The target is a trafficking protein particle complex subunit from Rhabditida.

Target sequence: MAIFNFYLFNRDGTCVLYKEWKREKKAIMSMEQVVIQQVNSFETSQYKLNYLETPTGLKMVLNTDPNASGIPELMRSIYQAYVDGVIKNVLIESNAQSSNELFSNRLEQLIQKHPAF

Starting binder sequence: SLKPSPADQRELNRLYVLIIVAVFQAGPDFVDKQRSAGKIDEKAFQKFAEKSFKLLLKNPKFRKLYDKNPGLKKKIKDQFIKRRKNALEQPVQ

All structures and binding effects described here were predicted by computation, and none were measured.

The first mutant, Asp29Tyr + Lys58Asn, ranked lower than the starting design. Tyr29, in binder helix 2, met target Ile28 where the aspartate had made no steady contact, while Asn58 in helix 3 gave up the lysine's salt bridge to target Glu32. The binder shifted, and its Gln25 lost a hydrogen bond to target Asn5. Either mutation could have been responsible, and the starting design remained the parent.

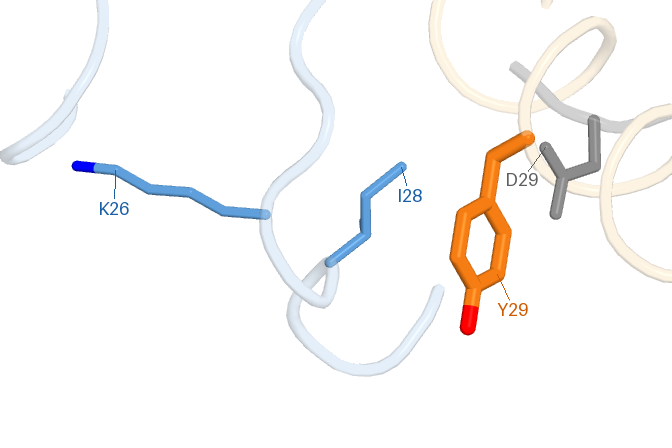
Binder Asp29Tyr near target Lys26 and Ile28, with the old side chain in gray, the new one in orange and target residues in blue. The close-ups each come from a single predicted structure, whose polar contacts are dashed; some don't hold up in repeat predictions, and the text doesn't count them.

Arg83Glu was predicted to be deleterious. In binder helix 5, the arginine had hydrogen-bonded to the backbone of target Asp12 and rested against Gly13. Glutamate engaged target Cys15 instead, and the binder's Gln25 again lost its bond to target Asn5. A long, positive side chain probably suited this loop better, since it could donate hydrogen bonds and sat beside an acidic residue.

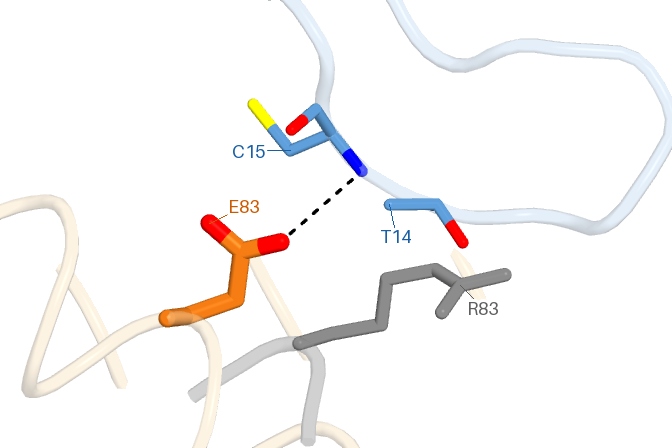
Arg83Glu near target Thr14 and Cys15, with the old binder laid onto the new pose.

Asp29Tyr alone also lowered predicted affinity. The ring lay against target Ala27 and Ile28, but the binder moved, separating its Val21 from target Leu49 and its Gln25 from target Asn5 and Tyr47. The new contact apparently did not repay the disturbance to helix 1.

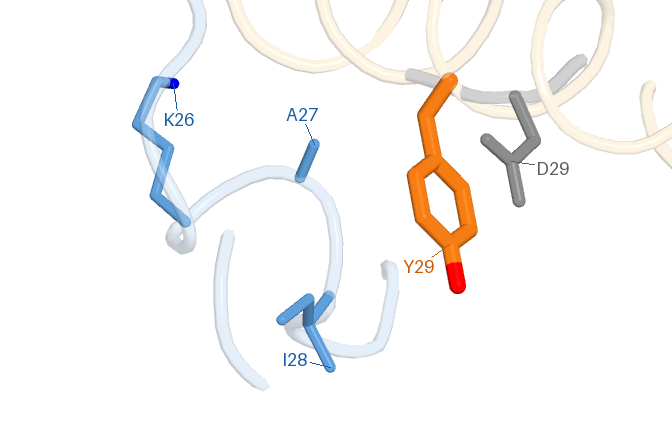
Asp29Tyr beside target Lys26, Ala27 and Ile28.

Arg35Met + Leu56Arg ranked far below the parent. Binder Arg35, in helix 2, had leaned on target Tyr18, and Leu56, in helix 3, had only grazed target Val35. The mutant could not be placed reliably on the target, so no new contacts could be read and neither mutation could be singled out.

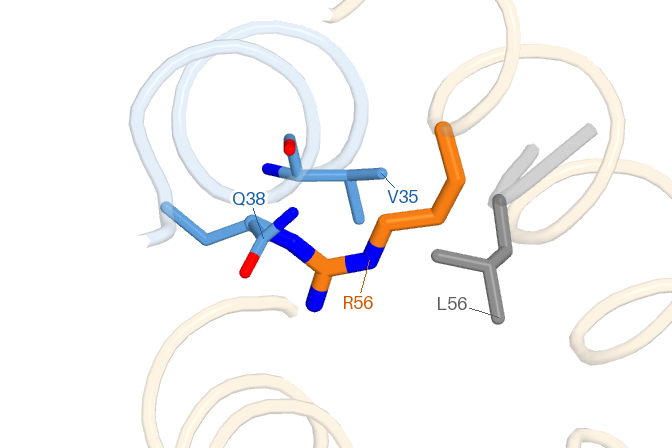
Leu56Arg with target Val35 and Gln38.

Leu18Gly + Leu56Phe was predicted to bind more weakly. Leu18, in binder helix 1, had filled a hydrophobic patch formed by target Phe42, Leu49 and Tyr51. Glycine left that patch uncovered, and Phe56 found no steady partner. Losing Leu18 seemed the likelier cause, especially as glycine also tends to destabilize helices, but the mutations were not tested separately.

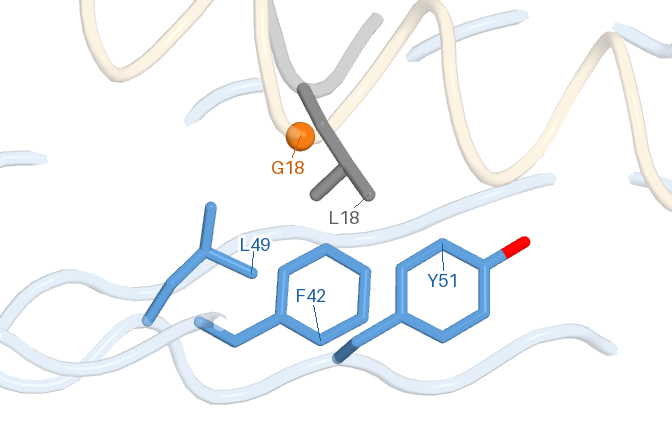
Leu18Gly facing target Phe42, Leu49 and Tyr51.

Predicted affinity was much lower for Val17Phe + Val21Tyr. Both valines sat in binder helix 1 against target Phe9, and Val21 also touched target Tyr7, Leu49 and Val61. With aromatic rings in their place, no dependable binding pose emerged. The pair may have been too bulky for this closely fitted part of the target's sheet.

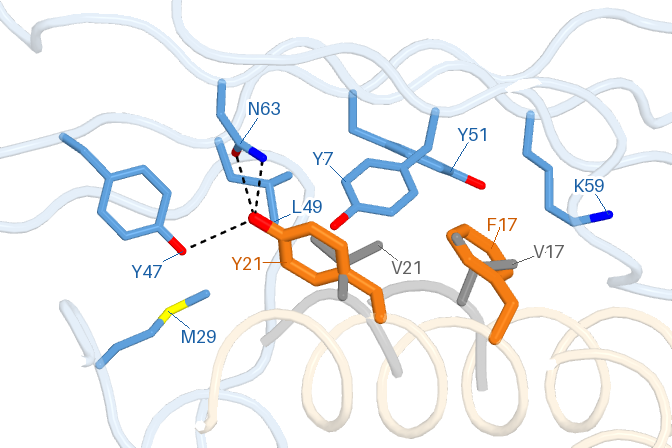
Val17Phe + Val21Tyr among target Tyr7, Met29, Tyr47, Leu49, Tyr51, Lys59 and Asn63.

Arg14Lys was predicted to be beneficial and became the new parent. The lysine kept both the positive charge and the arginine's contact with target Tyr51. The gains came farther along binder helix 1: Leu18 formed a backbone hydrogen bond with target Gln38, Ala22 met target Val35, and Gln25 hydrogen-bonded to target Tyr7. The slimmer side chain may have let the helix settle more closely.

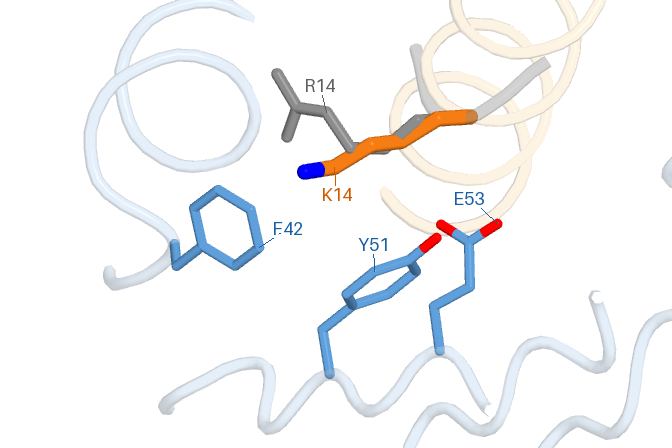
Arg14Lys with target Phe42, Tyr51 and Glu53.

On this Lys14 parent, Leu55Gln ranked much lower. The leucine, in binder helix 3, had covered Met31, Glu32 and Val35 on a target helix, whereas glutamine only brushed Glu32. The pose changed, and binder helix 1 lost its hydrogen bonds to target Gln38 and Asn5. A polar amide was probably a poor partner for the greasy methionine and valine.

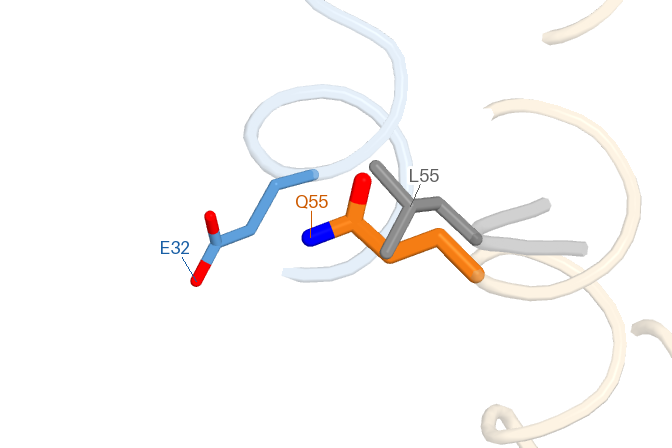
Leu55Gln near target Glu32, with the old binder laid onto the new pose.

Arg83Asn was predicted to be strongly deleterious. Asparagine hydrogen-bonded to the backbone of target Gly13 and Cys15 but lost the arginine's hold on Asp12, and binder Leu18 and Ala22 came away from target Gln38. As with glutamate, bonds to other parts of this stretch did not appear to replace the arginine's reach and charge.

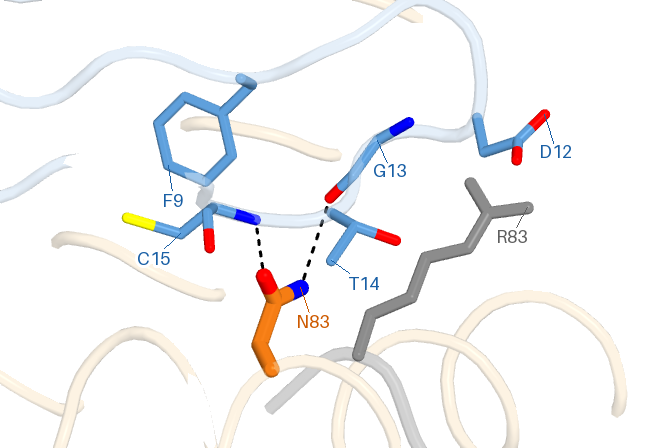
Arg83Asn with target Phe9, Asp12, Gly13, Thr14 and Cys15.

Ala22Gln gave a much lower predicted affinity than the Lys14 parent. The alanine, in binder helix 1, had nestled against target Val35 and Gln38, while glutamine contacted Val34 in a shifted pose. Binder Gln25 parted from target Asn5 and Tyr47. In this background, the longer side chain seemed to fit only by displacing the helix.

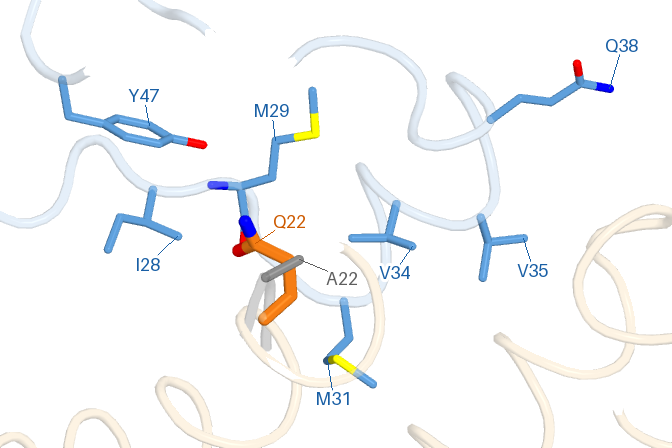
Ala22Gln among target Ile28, Met29, Met31, Val34, Val35, Gln38 and Tyr47.

Phe24Ser ranked higher and was carried forward with Lys14. The phenylalanine, in binder helix 1, had packed against target Tyr7, which serine hardly reached, and binder Leu18 gained a contact with target Val39. Removing the ring may have eased crowding, although the contacts offered little explanation.

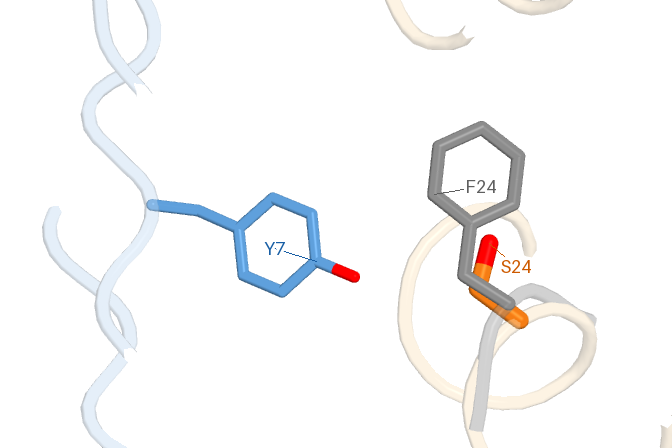
Phe24Ser beside target Tyr7.

On the Lys14 + Ser24 parent, Ala22Gln was predicted to be neutral and was not kept. Here the alanine made only glancing contacts, and glutamine reached target Val34, Phe42 and Leu49. Those gains may have been offset in binder helix 3, where Leu55 left target Val35 and Lys58 lost its salt bridge to target Glu32. The earlier penalty for glutamine thus seemed to depend on having phenylalanine at binder position 24.

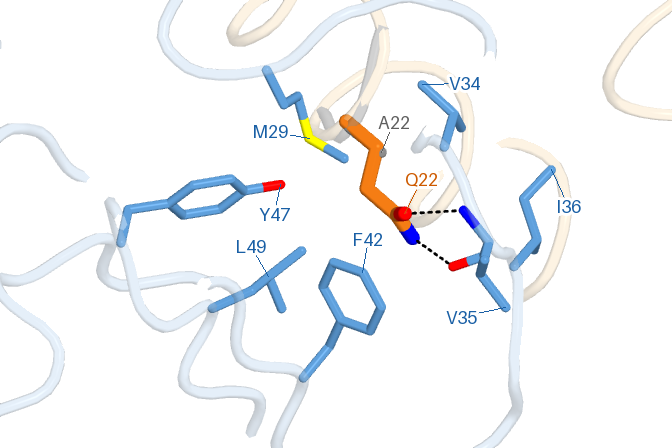
Ala22Gln with target Met29, Val34, Val35, Ile36, Phe42, Tyr47 and Leu49.

The Leu55Trp mutant was predicted to bind more weakly than the parent. Tryptophan touched target Met31 and Val35 just as leucine had, so the contacts did not account for the drop. Together with the glutamine result, this suggested that the position needed leucine's size and shape as well as its hydrophobicity.

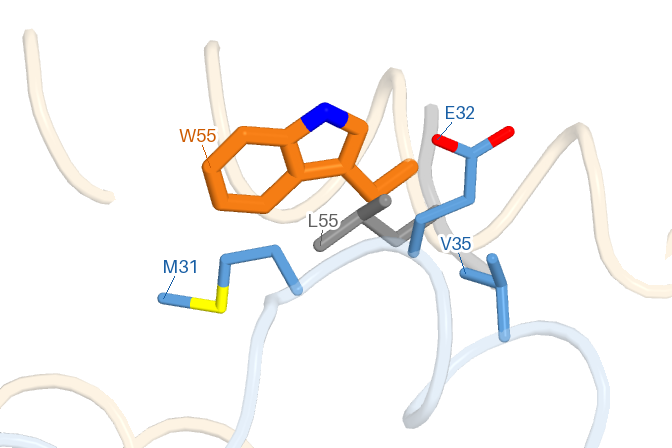
Leu55Trp against target Met31, Glu32 and Val35.

Ala22Gln + Val23Ala left predicted affinity about the same, and the parent was retained. In binder helix 1, Gln22 reached target Leu49, and Ala23 preserved the valine's contact with target Met31. The salt bridge from binder Lys58 to target Glu32 was again absent. Since Ala22Gln alone had also been neutral, trimming position 23 appeared to matter little alongside it.

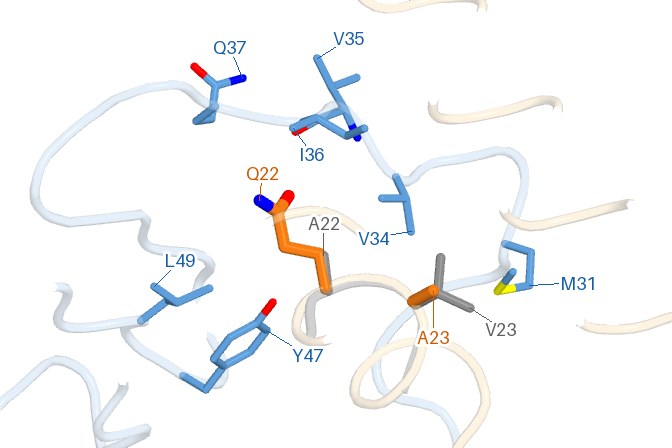
Ala22Gln + Val23Ala with target Met31, Val34, Val35, Ile36, Gln37, Tyr47 and Leu49.

Arg83Asn, now on the Lys14 + Ser24 parent, again ranked far lower. The arginine's bond to the backbone of target Asp12 disappeared, and asparagine merely skimmed target Phe9 and Cys15. Binder Asn13 and Val17 also lost touch with target Asp12 and Gly13, suggesting that Arg83 helped hold this loop against the binder.

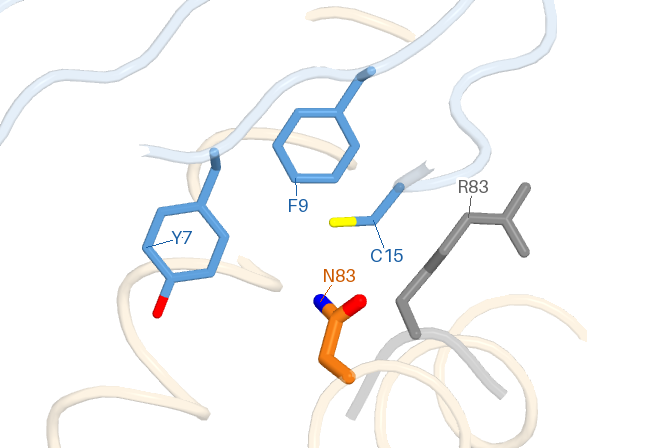
Arg83Asn near target Tyr7, Phe9 and Cys15, with the old binder laid onto the new pose.

With Gln25Val, predicted affinity was lower. The glutamine, late in binder helix 1, had hydrogen-bonded to target Asn5 and lain against Tyr47 and Asn63. Valine kept target Tyr47 and added Phe42, but its side chain could not form a hydrogen bond. This polar part of the target's sheet seemed to prefer an amide to extra hydrophobic contact.

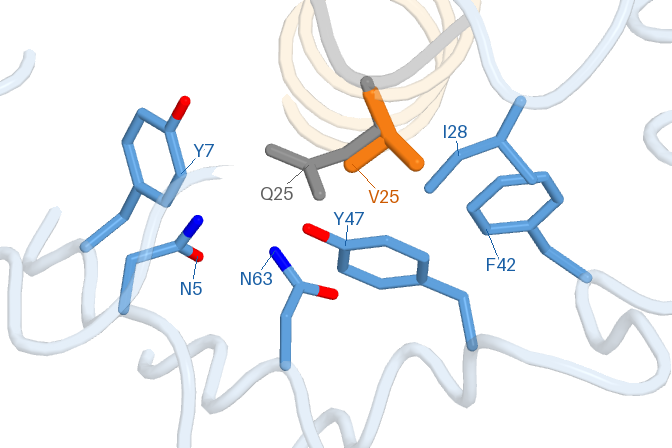
Gln25Val with target Asn5, Tyr7, Ile28, Phe42, Tyr47 and Asn63.

Ala22Gln + Gly27Asn was predicted to bind more tightly, and both mutations entered the parent. Gln22 lay against target Val34 and Gln37, while Asn27, in the loop after binder helix 1, stayed as loosely engaged with target Met31 as glycine had been. Binder Ile19 and Leu55 gained contacts with target Gln38, although the salt bridge from binder Lys58 to target Glu32 was lost. Because Ala22Gln alone had been neutral on the same parent, Asn27 probably contributed, perhaps by altering the loop's shape, but it was never tested without Gln22.

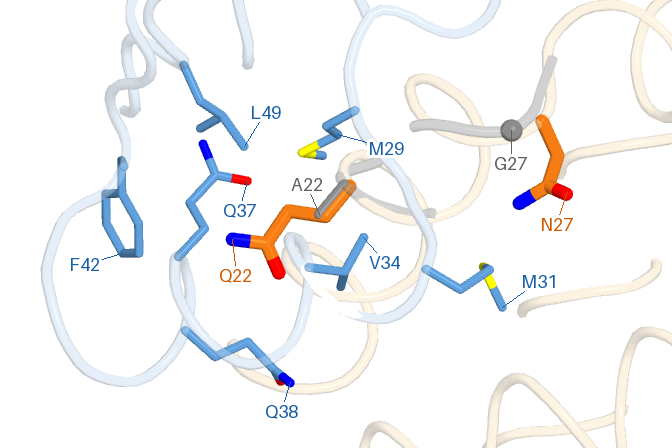
Ala22Gln + Gly27Asn with target Met29, Met31, Val34, Gln37, Gln38, Phe42 and Leu49.

Ile20Ser ranked below this new parent. The isoleucine, in binder helix 1, had packed against target Phe9, and serine made no lasting contact. Binder Leu18 also slipped off target Phe42, while Gln22 moved onto it. A small polar residue probably left the Phe9 ring too poorly covered.

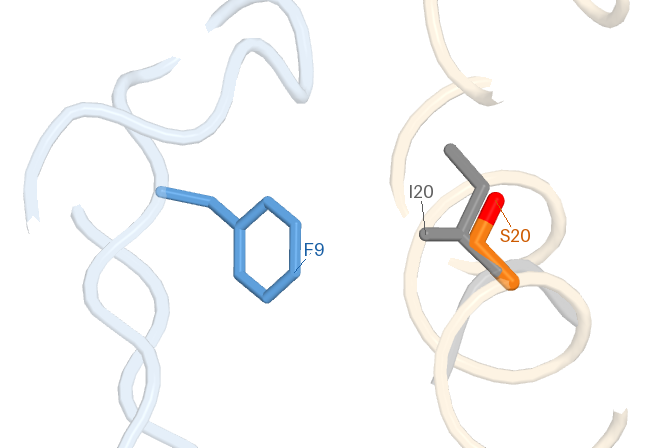
Ile20Ser beside target Phe9.

The best design overall carried Arg14Lys + Ala22Gln + Phe24Ser + Gly27Asn. It ranked far higher than the starting design, and its interface was predicted with confidence.

Final binder sequence: SLKPSPADQRELNKLYVLIIVQVSQANPDFVDKQRSAGKIDEKAFQKFAEKSFKLLLKNPKFRKLYDKNPGLKKKIKDQFIKRRKNALEQPVQ

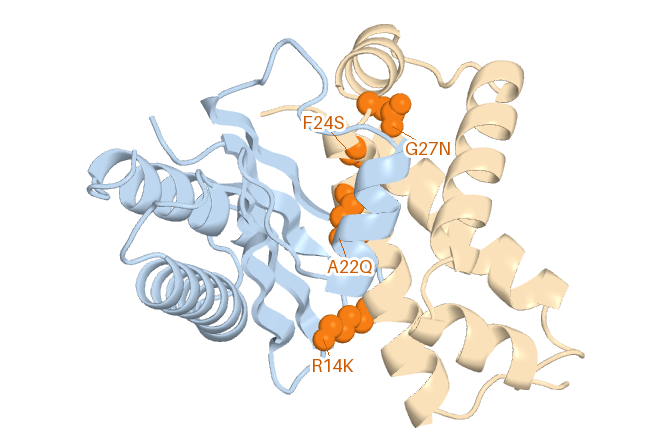
The whole final complex, with the target in pale blue, the binder in pale orange and side chains that differ from the start as orange spheres.

For this target, the predictions favored a binder helix that laid aliphatic side chains across the sheet: Val17 and Ile20 on target Phe9, Leu18 on target Phe42, Leu49 and Tyr51, and Val21 on target Tyr7, Phe9, Leu49 and Val61. Around that core they favored Gln25 bonding to target Asn5, Arg83 reaching the backbone of target Asp12, and Leu55 against target Met31 and its helix. Lysine was preferred to arginine at binder position 14, and serine to phenylalanine at 24. Gln22 was tolerated once Ser24 was present, and was part of a gain only when paired with Asn27.

The predictions argued against serine at binder position 20, valine at 25, tyrosine at 29, glutamine or tryptophan at 55, and glutamate or asparagine at 83. Evidence from double mutants alone also disfavored stripping Leu18 or putting aromatic rings at both 17 and 21. New contacts were generally not worth adding when they shifted helix 1 and broke the bond between binder Gln25 and target Asn5.